Student: What chemical problem does this site pose?

Tutor: The target, a pyridoxamine 5'-phosphate oxidase N-terminal domain-containing protein from Eubacteriales, mixes greasy side chains with exposed backbone groups. A binder has to cover the former without leaving the latter short of hydrogen-bond partners. The structures and outcomes we discuss are unverified model predictions, not measurements.

Student: The target sequence is: MPRLNSEIQGIFSKQDVFPVATAALDGTPNVVPMSFVKVLDEESLLIVDNFMNKTRKNLEANPVMAVSIWDLQSGKSYQIKGKTTFVDSGKIFDDARAWVVEKMPILQPKAAVILKVEKIYNCSPGPNIGQEV

Our first template, a 93-residue minibinder, is: GKRLKSLAEIREFVAQYTTEGDAFTYYVVRKPFAKFFAALRKYLEENGKSLDDADEILQDDSPEAKEIQAELDAAQEKLTALAKELGLKPKNQ

Here is the predicted structure of the unmutated complex.
Amino acid sequence: MPRLNSEIQGIFSKQDVFPVATAALDGTPNVVPMSFVKVLDEESLLIVDNFMNKTRKNLEANPVMAVSIWDLQSGKSYQIKGKTTFVDSGKIFDDARAWVVEKMPILQPKAAVILKVEKIYNCSPGPNIGQEV
Amino acid sequence: GKRLKSLAEIREFVAQYTTEGDAFTYYVVRKPFAKFFAALRKYLEENGKSLDDADEILQDDSPEAKEIQAELDAAQEKLTALAKELGLKPKNQ
Repeated sequence: MPRLNSEIQGIFSKQDVFPVATAALDGTPNVVPMSFVKVLDEESLLIVDNFMNKTRKNLEANPVMAVSIWDLQSGKSYQIKGKTTFVDSGKIFDDARAWVVEKMPILQPKAAVILKVEKIYNCSPGPNIGQEV
Repeated sequence: GKRLKSLAEIREFVAQYTTEGDAFTYYVVRKPFAKFFAALRKYLEENGKSLDDADEILQDDSPEAKEIQAELDAAQEKLTALAKELGLKPKNQ
């Protein structure tokens, strides 16, 4: 089971906008920019559903997601893939809502999406491009 | 335009320009509304209140509340001007 190491967690803390990819069952891709994405723990990401539309439709039918991260200063980049679940009540959701509302009080999160990490791929320049981490 | 008198009305106003990816909405809205939210938060904290009390302040006639309402009016004007500059159209137009 791959883990989000300190370097990857550091990139998440510095990056403001995250491409978030999902797919329909027929393979049609969807990618949208999101700003409320963070590390939940070493095995999971939290993504907030503020305005999901096609993304939510895809995830309800096909609960897979990929997230792209990069740090231009270090040249490091990764693709994080995993399976998702929706949470719309309880502590995880309440904390996610508080985090979003603290940054922008007029947002009203509908749910938290938990991505359980299954694969991490190296997207950095060099001999290990495309390799699983 | 219509003066916004509640957080719900502000959300509806902003929602006219929302997209599925929240990054664009967040960054487009954040700057025009920064002064308003700073003033609102300061007032709420100084008076032992929370965001649940914000609508009362947005509808109050006191001089302090009117200053906060003026910041909201300015934020609304800035977002409208930014949307026009960027060629953004409200969803229902």

Each round mutates the template, the best design so far. Is the T19V, D22Y, A23H variant expected to bind less well?

Tutor: Yes, weaker binding is predicted, and the model cannot place the variant reliably. Binder Asp22 and Ala23, early in helix 2, hydrogen-bond backbone to backbone with target Pro33, while loop residue Thr19 only grazes target Phe51. Bulky rings may crowd that close approach, but the three mutations cannot be judged separately.

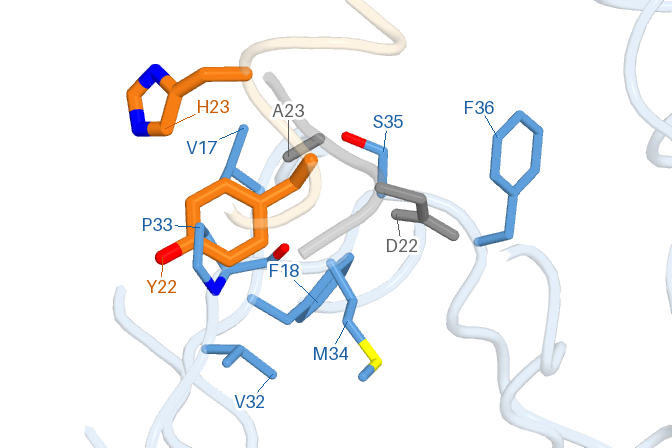
A23H and D22Y overlaid on the template's pose near target Pro33, Met34 and Ser35, with old side chains gray, new ones orange and target residues blue. These views use one predicted model apiece and draw its polar contacts as dashes; the discussion ignores those that don't recur across predictions.

Student: Tell me what E20D does to predicted affinity for the target.

Tutor: It is predicted to raise it. Glu20, in the binder's loop, hydrogen-bonds to the backbone of target Asn53, Lys54 and Thr55, and to the Thr55 side chain. Aspartate keeps these bonds but gives up the salt bridge and packing with Lys54. The shorter side chain may hold its carboxylate in place with less flexibility to lose. E20D joins the template.

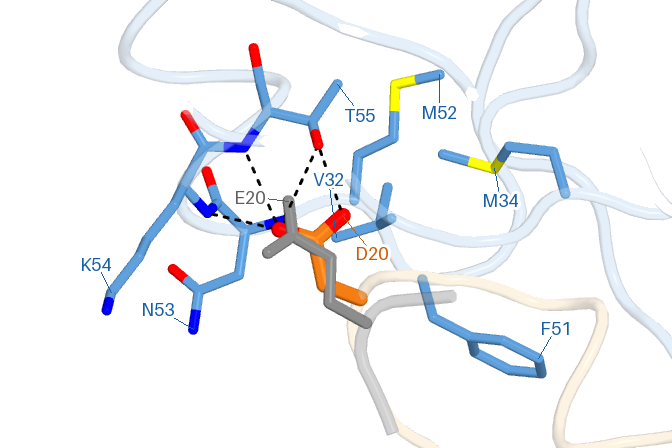
E20D beside target Asn53, Lys54 and Thr55.

Student: Suppose T19S were present. Would this become a poorer binder in the model?

Tutor: No, it is modelled as about as good as before. Either residue only brushes target Phe51, so threonine's extra methyl seems to contribute little. The template stays.

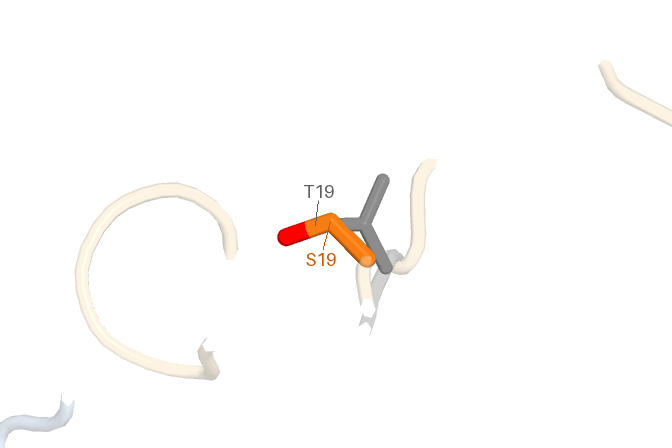
T19S, with no target residue near enough to draw.

Student: Would you expect E45A to destabilise the complex?

Tutor: No, predicted stability stays about the same. Neither glutamate nor alanine at this helix 2 position makes lasting contact with the target. The template keeps Glu45.

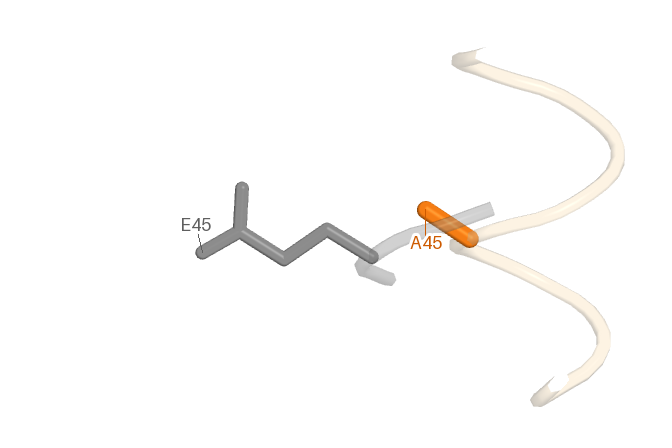
E45A, with no target residue within drawing range.

Student: Do T18G, T19S and Y26E together strengthen the binder's modelled hold?

Tutor: Yes, they strengthen computed binding. Binder Tyr26 in helix 2 has no stable contact in the current template, whereas Glu26 rests against target Met104. In the loop, Gly18 only skims target Phe51, which Thr18 packs against, and position 19 stays marginal. Binder Arg11 also gains contact with target Leu107, while binder Asp22 leaves Phe51. T19S alone makes little difference, but we cannot divide the credit here. All three carry forward.

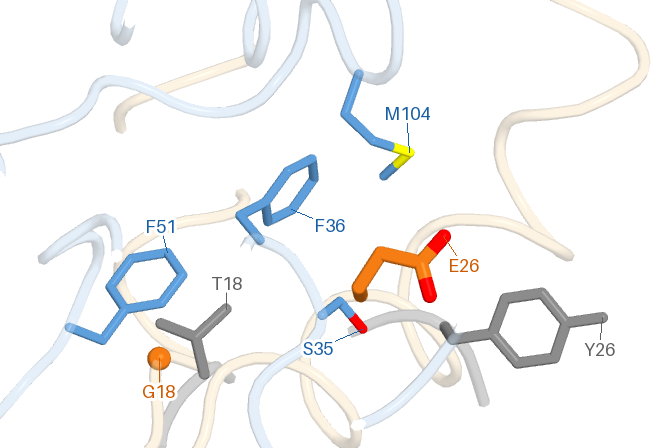
Y26E and T18G with target Ser35, Phe36, Phe51 and Met104.

Student: Is computed binding gained or reduced with D20N, V29T and R30L?

Tutor: Greatly reduced, in the prediction, with no dependable bound arrangement. D20N neutralises the carboxylate facing the backbone of target Asn53 to Thr55. In helix 2, V29T puts a hydroxyl where valine meets target Ile106, and R30L replaces an arginine lying against target Met104. Any of these could contribute, and none is kept.

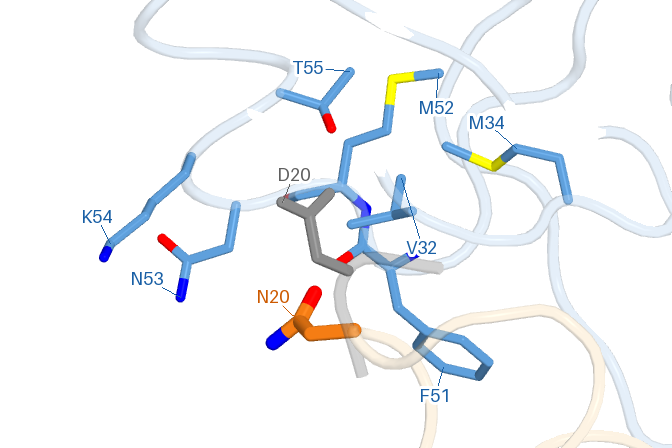
D20N overlaid on the template's pose near target Asn53, Lys54 and Thr55.

Student: Is the D22G variant predicted to bind less well than the template?

Tutor: Yes, weaker binding is expected. Binder Asp22 hydrogen-bonds to target Asn50 and the backbones of Pro33 and Ser35, and leans on Met34. Glycine makes only glancing contacts with target Val32, Pro33 and Phe51. Binder Glu26 trades target Met104 for Phe51 and a hydrogen bond to Asn50, and the packing of binder Asp20 shifts, apparently without making up the loss. Asp22 stays.

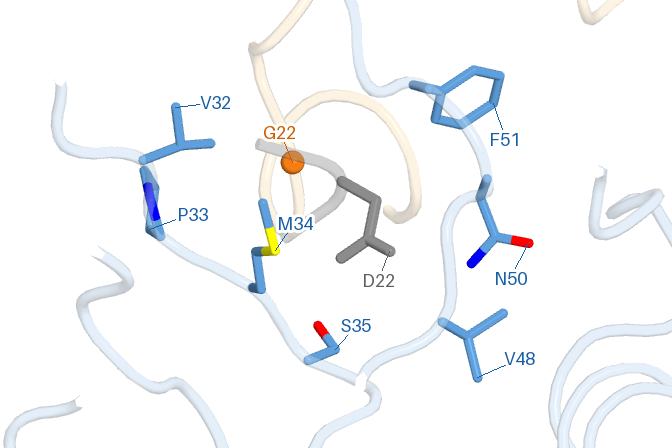
D22G among target Pro33, Met34, Ser35 and Asn50.

Student: What does A15P do to modelled affinity?

Tutor: It is predicted to lower it sharply, leaving the binder's placement uncertain. Binder Ala15 hardly reaches target Phe51, so contacts explain little. But it lies in helix 1, and proline lacks the backbone NH that helical hydrogen bonding uses, so a distorted helix is a plausible cause. We keep alanine.

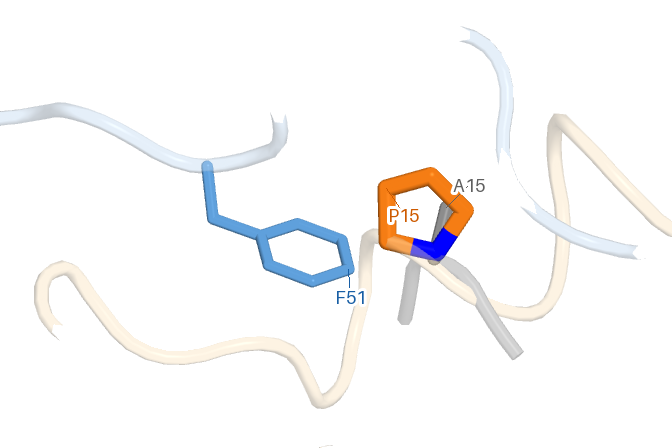
A15P near target Phe51.

Student: Suppose L51I were present. Would you expect the binder to be poorer?

Tutor: No, it is expected to be better. In binder helix 3, both leucine and isoleucine sit against target Pro105. Meanwhile binder Arg30 loses contact with target Met104, and binder Arg41 loses its salt bridge to target Glu102. Isoleucine's branching may fit better, but the contacts do not explain the gain. L51I enters the template.

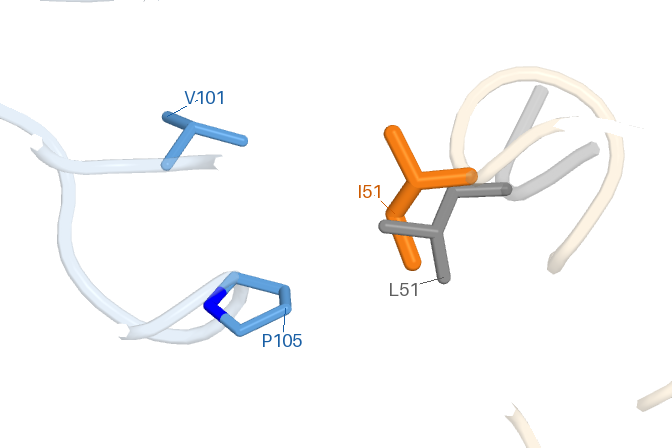
L51I beside target Val101 and Pro105.

Student: Would you expect R11M to destabilise the complex?

Tutor: Yes, the complex is predicted to be severely destabilised, with no convincing placement. From helix 1, binder Arg11 hydrogen-bonds to the backbone of target Pro105 and Leu107 and lies along Ile106, Leu107 and Gln108. Methionine is long too, but cannot donate to backbone carbonyls, which probably matters. Arg11 remains.

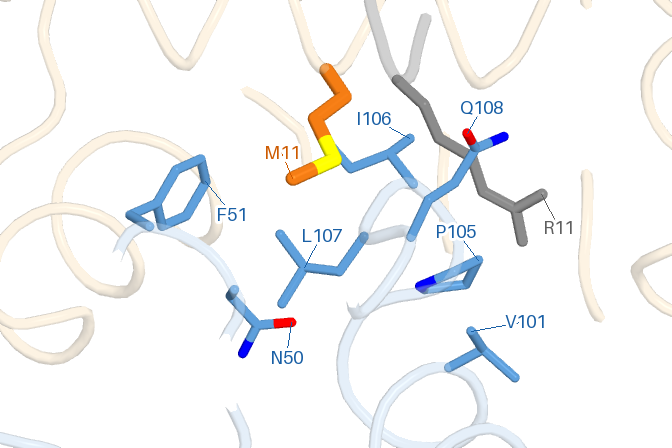
R11M beside target Pro105, Ile106, Leu107 and Gln108.

Student: Does D22N strengthen the binder's predicted hold?

Tutor: No, modelled binding gets much weaker, and no trustworthy complex emerges. Asparagine is nearly aspartate's size, but replaces an accepting oxygen with a donating NH2 and removes the charge. That may mismatch the hydrogen bonds to target Ser35 and Asn50. It might also explain why asparagine fares worse than glycine, which simply leaves a gap. The template is unchanged.

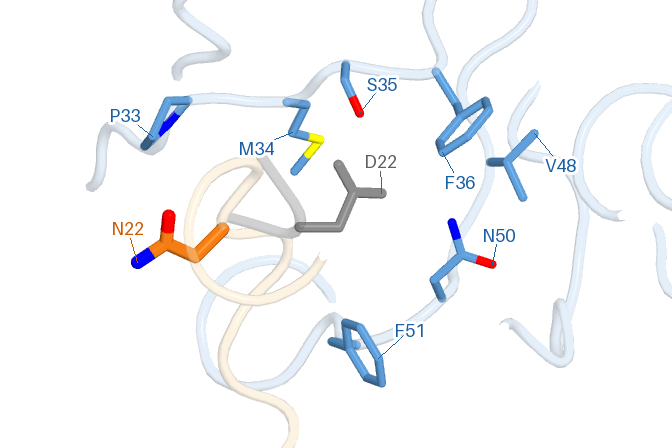
D22N near target Met34, Ser35 and Asn50.

Student: Is modelled binding gained or reduced with D20V?

Tutor: Much reduced, by prediction, and the model finds no secure fit. Binder Asp20 does touch the hydrophobic Val32 and Met52 of the target, but valine's side chain cannot hydrogen-bond with the Asn53 to Thr55 stretch. Since glutamate and aspartate both make those bonds, the carboxylate looks like the important feature. Asp20 stays.

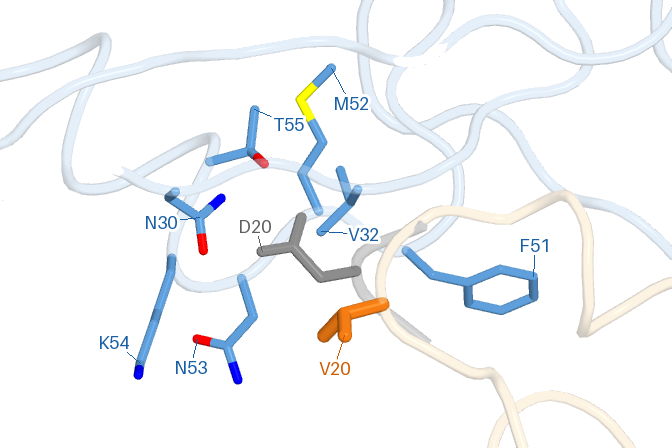
D20V near target Val32, Met52, Asn53 and Thr55.

Student: Is the R11L variant expected to bind less well than the template?

Tutor: Yes, weaker binding is predicted. Leucine keeps only the contact with target Gln108 and loses both of arginine's hydrogen bonds to the backbone. Other contacts rearrange: binder Asp52 gains a salt bridge to target Arg97, for example, while binder Val29 leaves target Ile106. Leucine and methionine both point to a need for hydrogen-bond donors, though it is unclear why leucine costs less. We retain arginine.

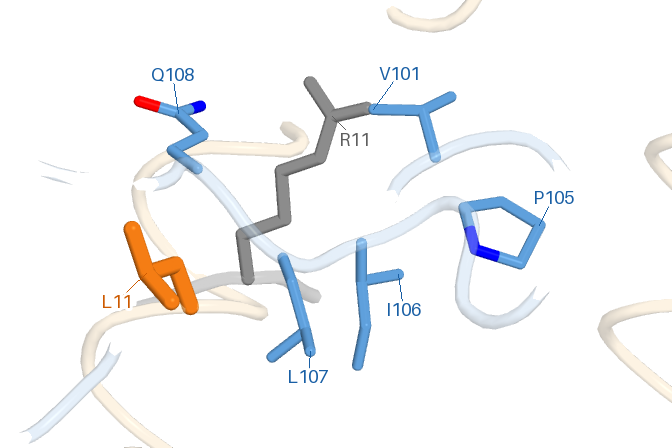
R11L with target Pro105, Ile106, Leu107 and Gln108.

Student: Tell me what F37L does to computed affinity.

Tutor: It is predicted to raise it substantially. Phe37, in binder helix 2, contacts target Pro105 and Ile106, while leucine touches only Pro105. Further back along the helix, binder Tyr27 gains contact with target Val17. Perhaps the smaller side chain lets the helix settle better against the target, though the contacts alone hardly account for so large a gain. F37L carries forward.

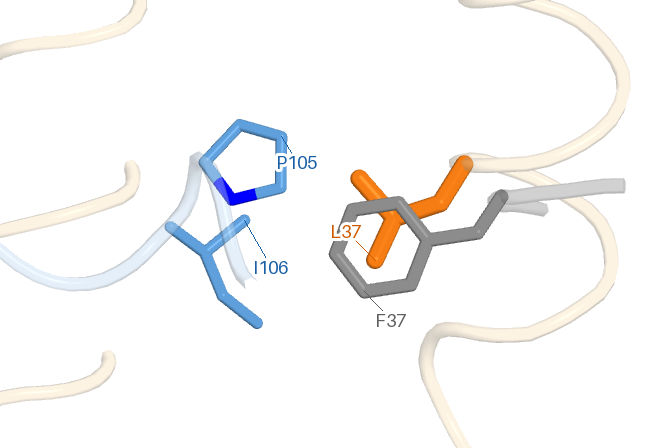
F37L beside target Pro105 and Ile106.

Student: Suppose V14T were present. Would this be predicted to become a poorer binder?

Tutor: Yes, a far poorer one in the model. Val14 in binder helix 1 nestles against target Ile106. Threonine keeps that contact and adds a hydrogen bond to the Ile106 backbone, while binder Glu26 picks up target Phe36. The likely problem is that burying a hydroxyl in a greasy patch costs more than the new bond repays. Val14 stays.

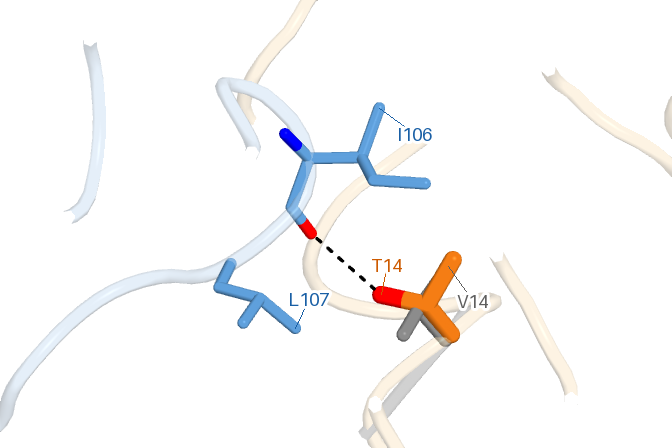
V14T beside target Ile106 and Leu107.

Student: With Leu37 now in the template, would you expect D22N to destabilise the complex?

Tutor: Yes, strong destabilisation is again predicted. Asn22 loses aspartate's hydrogen bonds to target Pro33, Ser35 and Asn50, and merely brushes Phe51 and Met52. Binder Arg30 and Leu37 gain contact with target Met104, but binder Asp20, Glu26 and Val29 each lose a contact. The same outcome in two templates suggests that this site needs the carboxylate, so Asp22 stays.

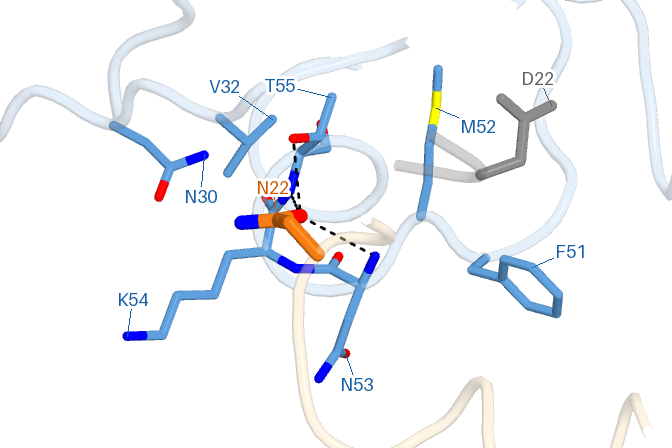
D22N, with the old binder overlaid on the new pose, near target Phe51, Met52 and Asn53.

Student: Which design comes out best overall?

Tutor: The one carrying T18G, T19S, E20D, Y26E, F37L and L51I. It is predicted to bind far better than the starting design, with a confidently modelled interface. Its sequence is: GKRLKSLAEIREFVAQYGSDGDAFTEYVVRKPFAKFLAALRKYLEENGKSIDDADEILQDDSPEAKEIQAELDAAQEKLTALAKELGLKPKNQ

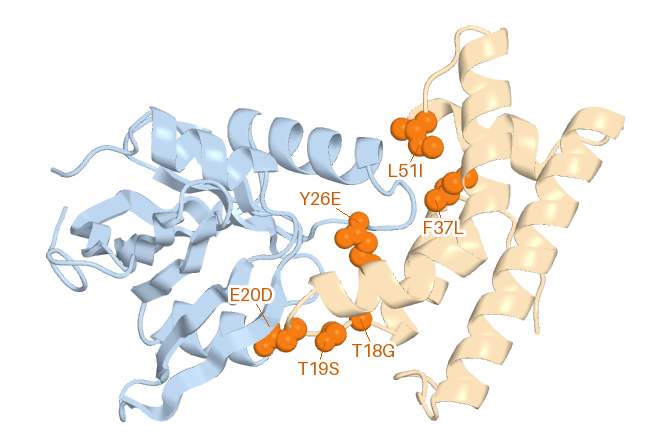
The final complex, with the target pale blue, the binder pale orange and side chains that differ from the start as orange spheres.

Student: So what does this target want from a binder?

Tutor: The predictions favor three polar anchors. Binder Asp20 offers a short carboxylate to the backbone of target Asn53 to Thr55. Binder Asp22 bonds with target Ser35 and Asn50, while its backbone and that of neighbouring Ala23 meet target Pro33. Binder Arg11 donates hydrogen bonds to the backbone of target Pro105 and Leu107.

They also favor a well-fitted hydrophobic cover. Binder Ile10, Val14, Val29 and Phe33 surround target Ile106, and binder Leu37 and Ile51 sit on target Pro105, where they do better than phenylalanine and leucine respectively. Binder Glu26, which ends up hydrogen-bonded to target Ser35, is favored only as part of a group of mutations, and positions 19 and 45 tolerate the changes tried.

The predictions argue against hydrophobic replacements at binder positions 11 and 20, glycine or asparagine at 22, a hydroxyl at 14 and proline at 15. Across the site, they favor matching each side chain's chemistry and size to its surroundings over simply adding contacts.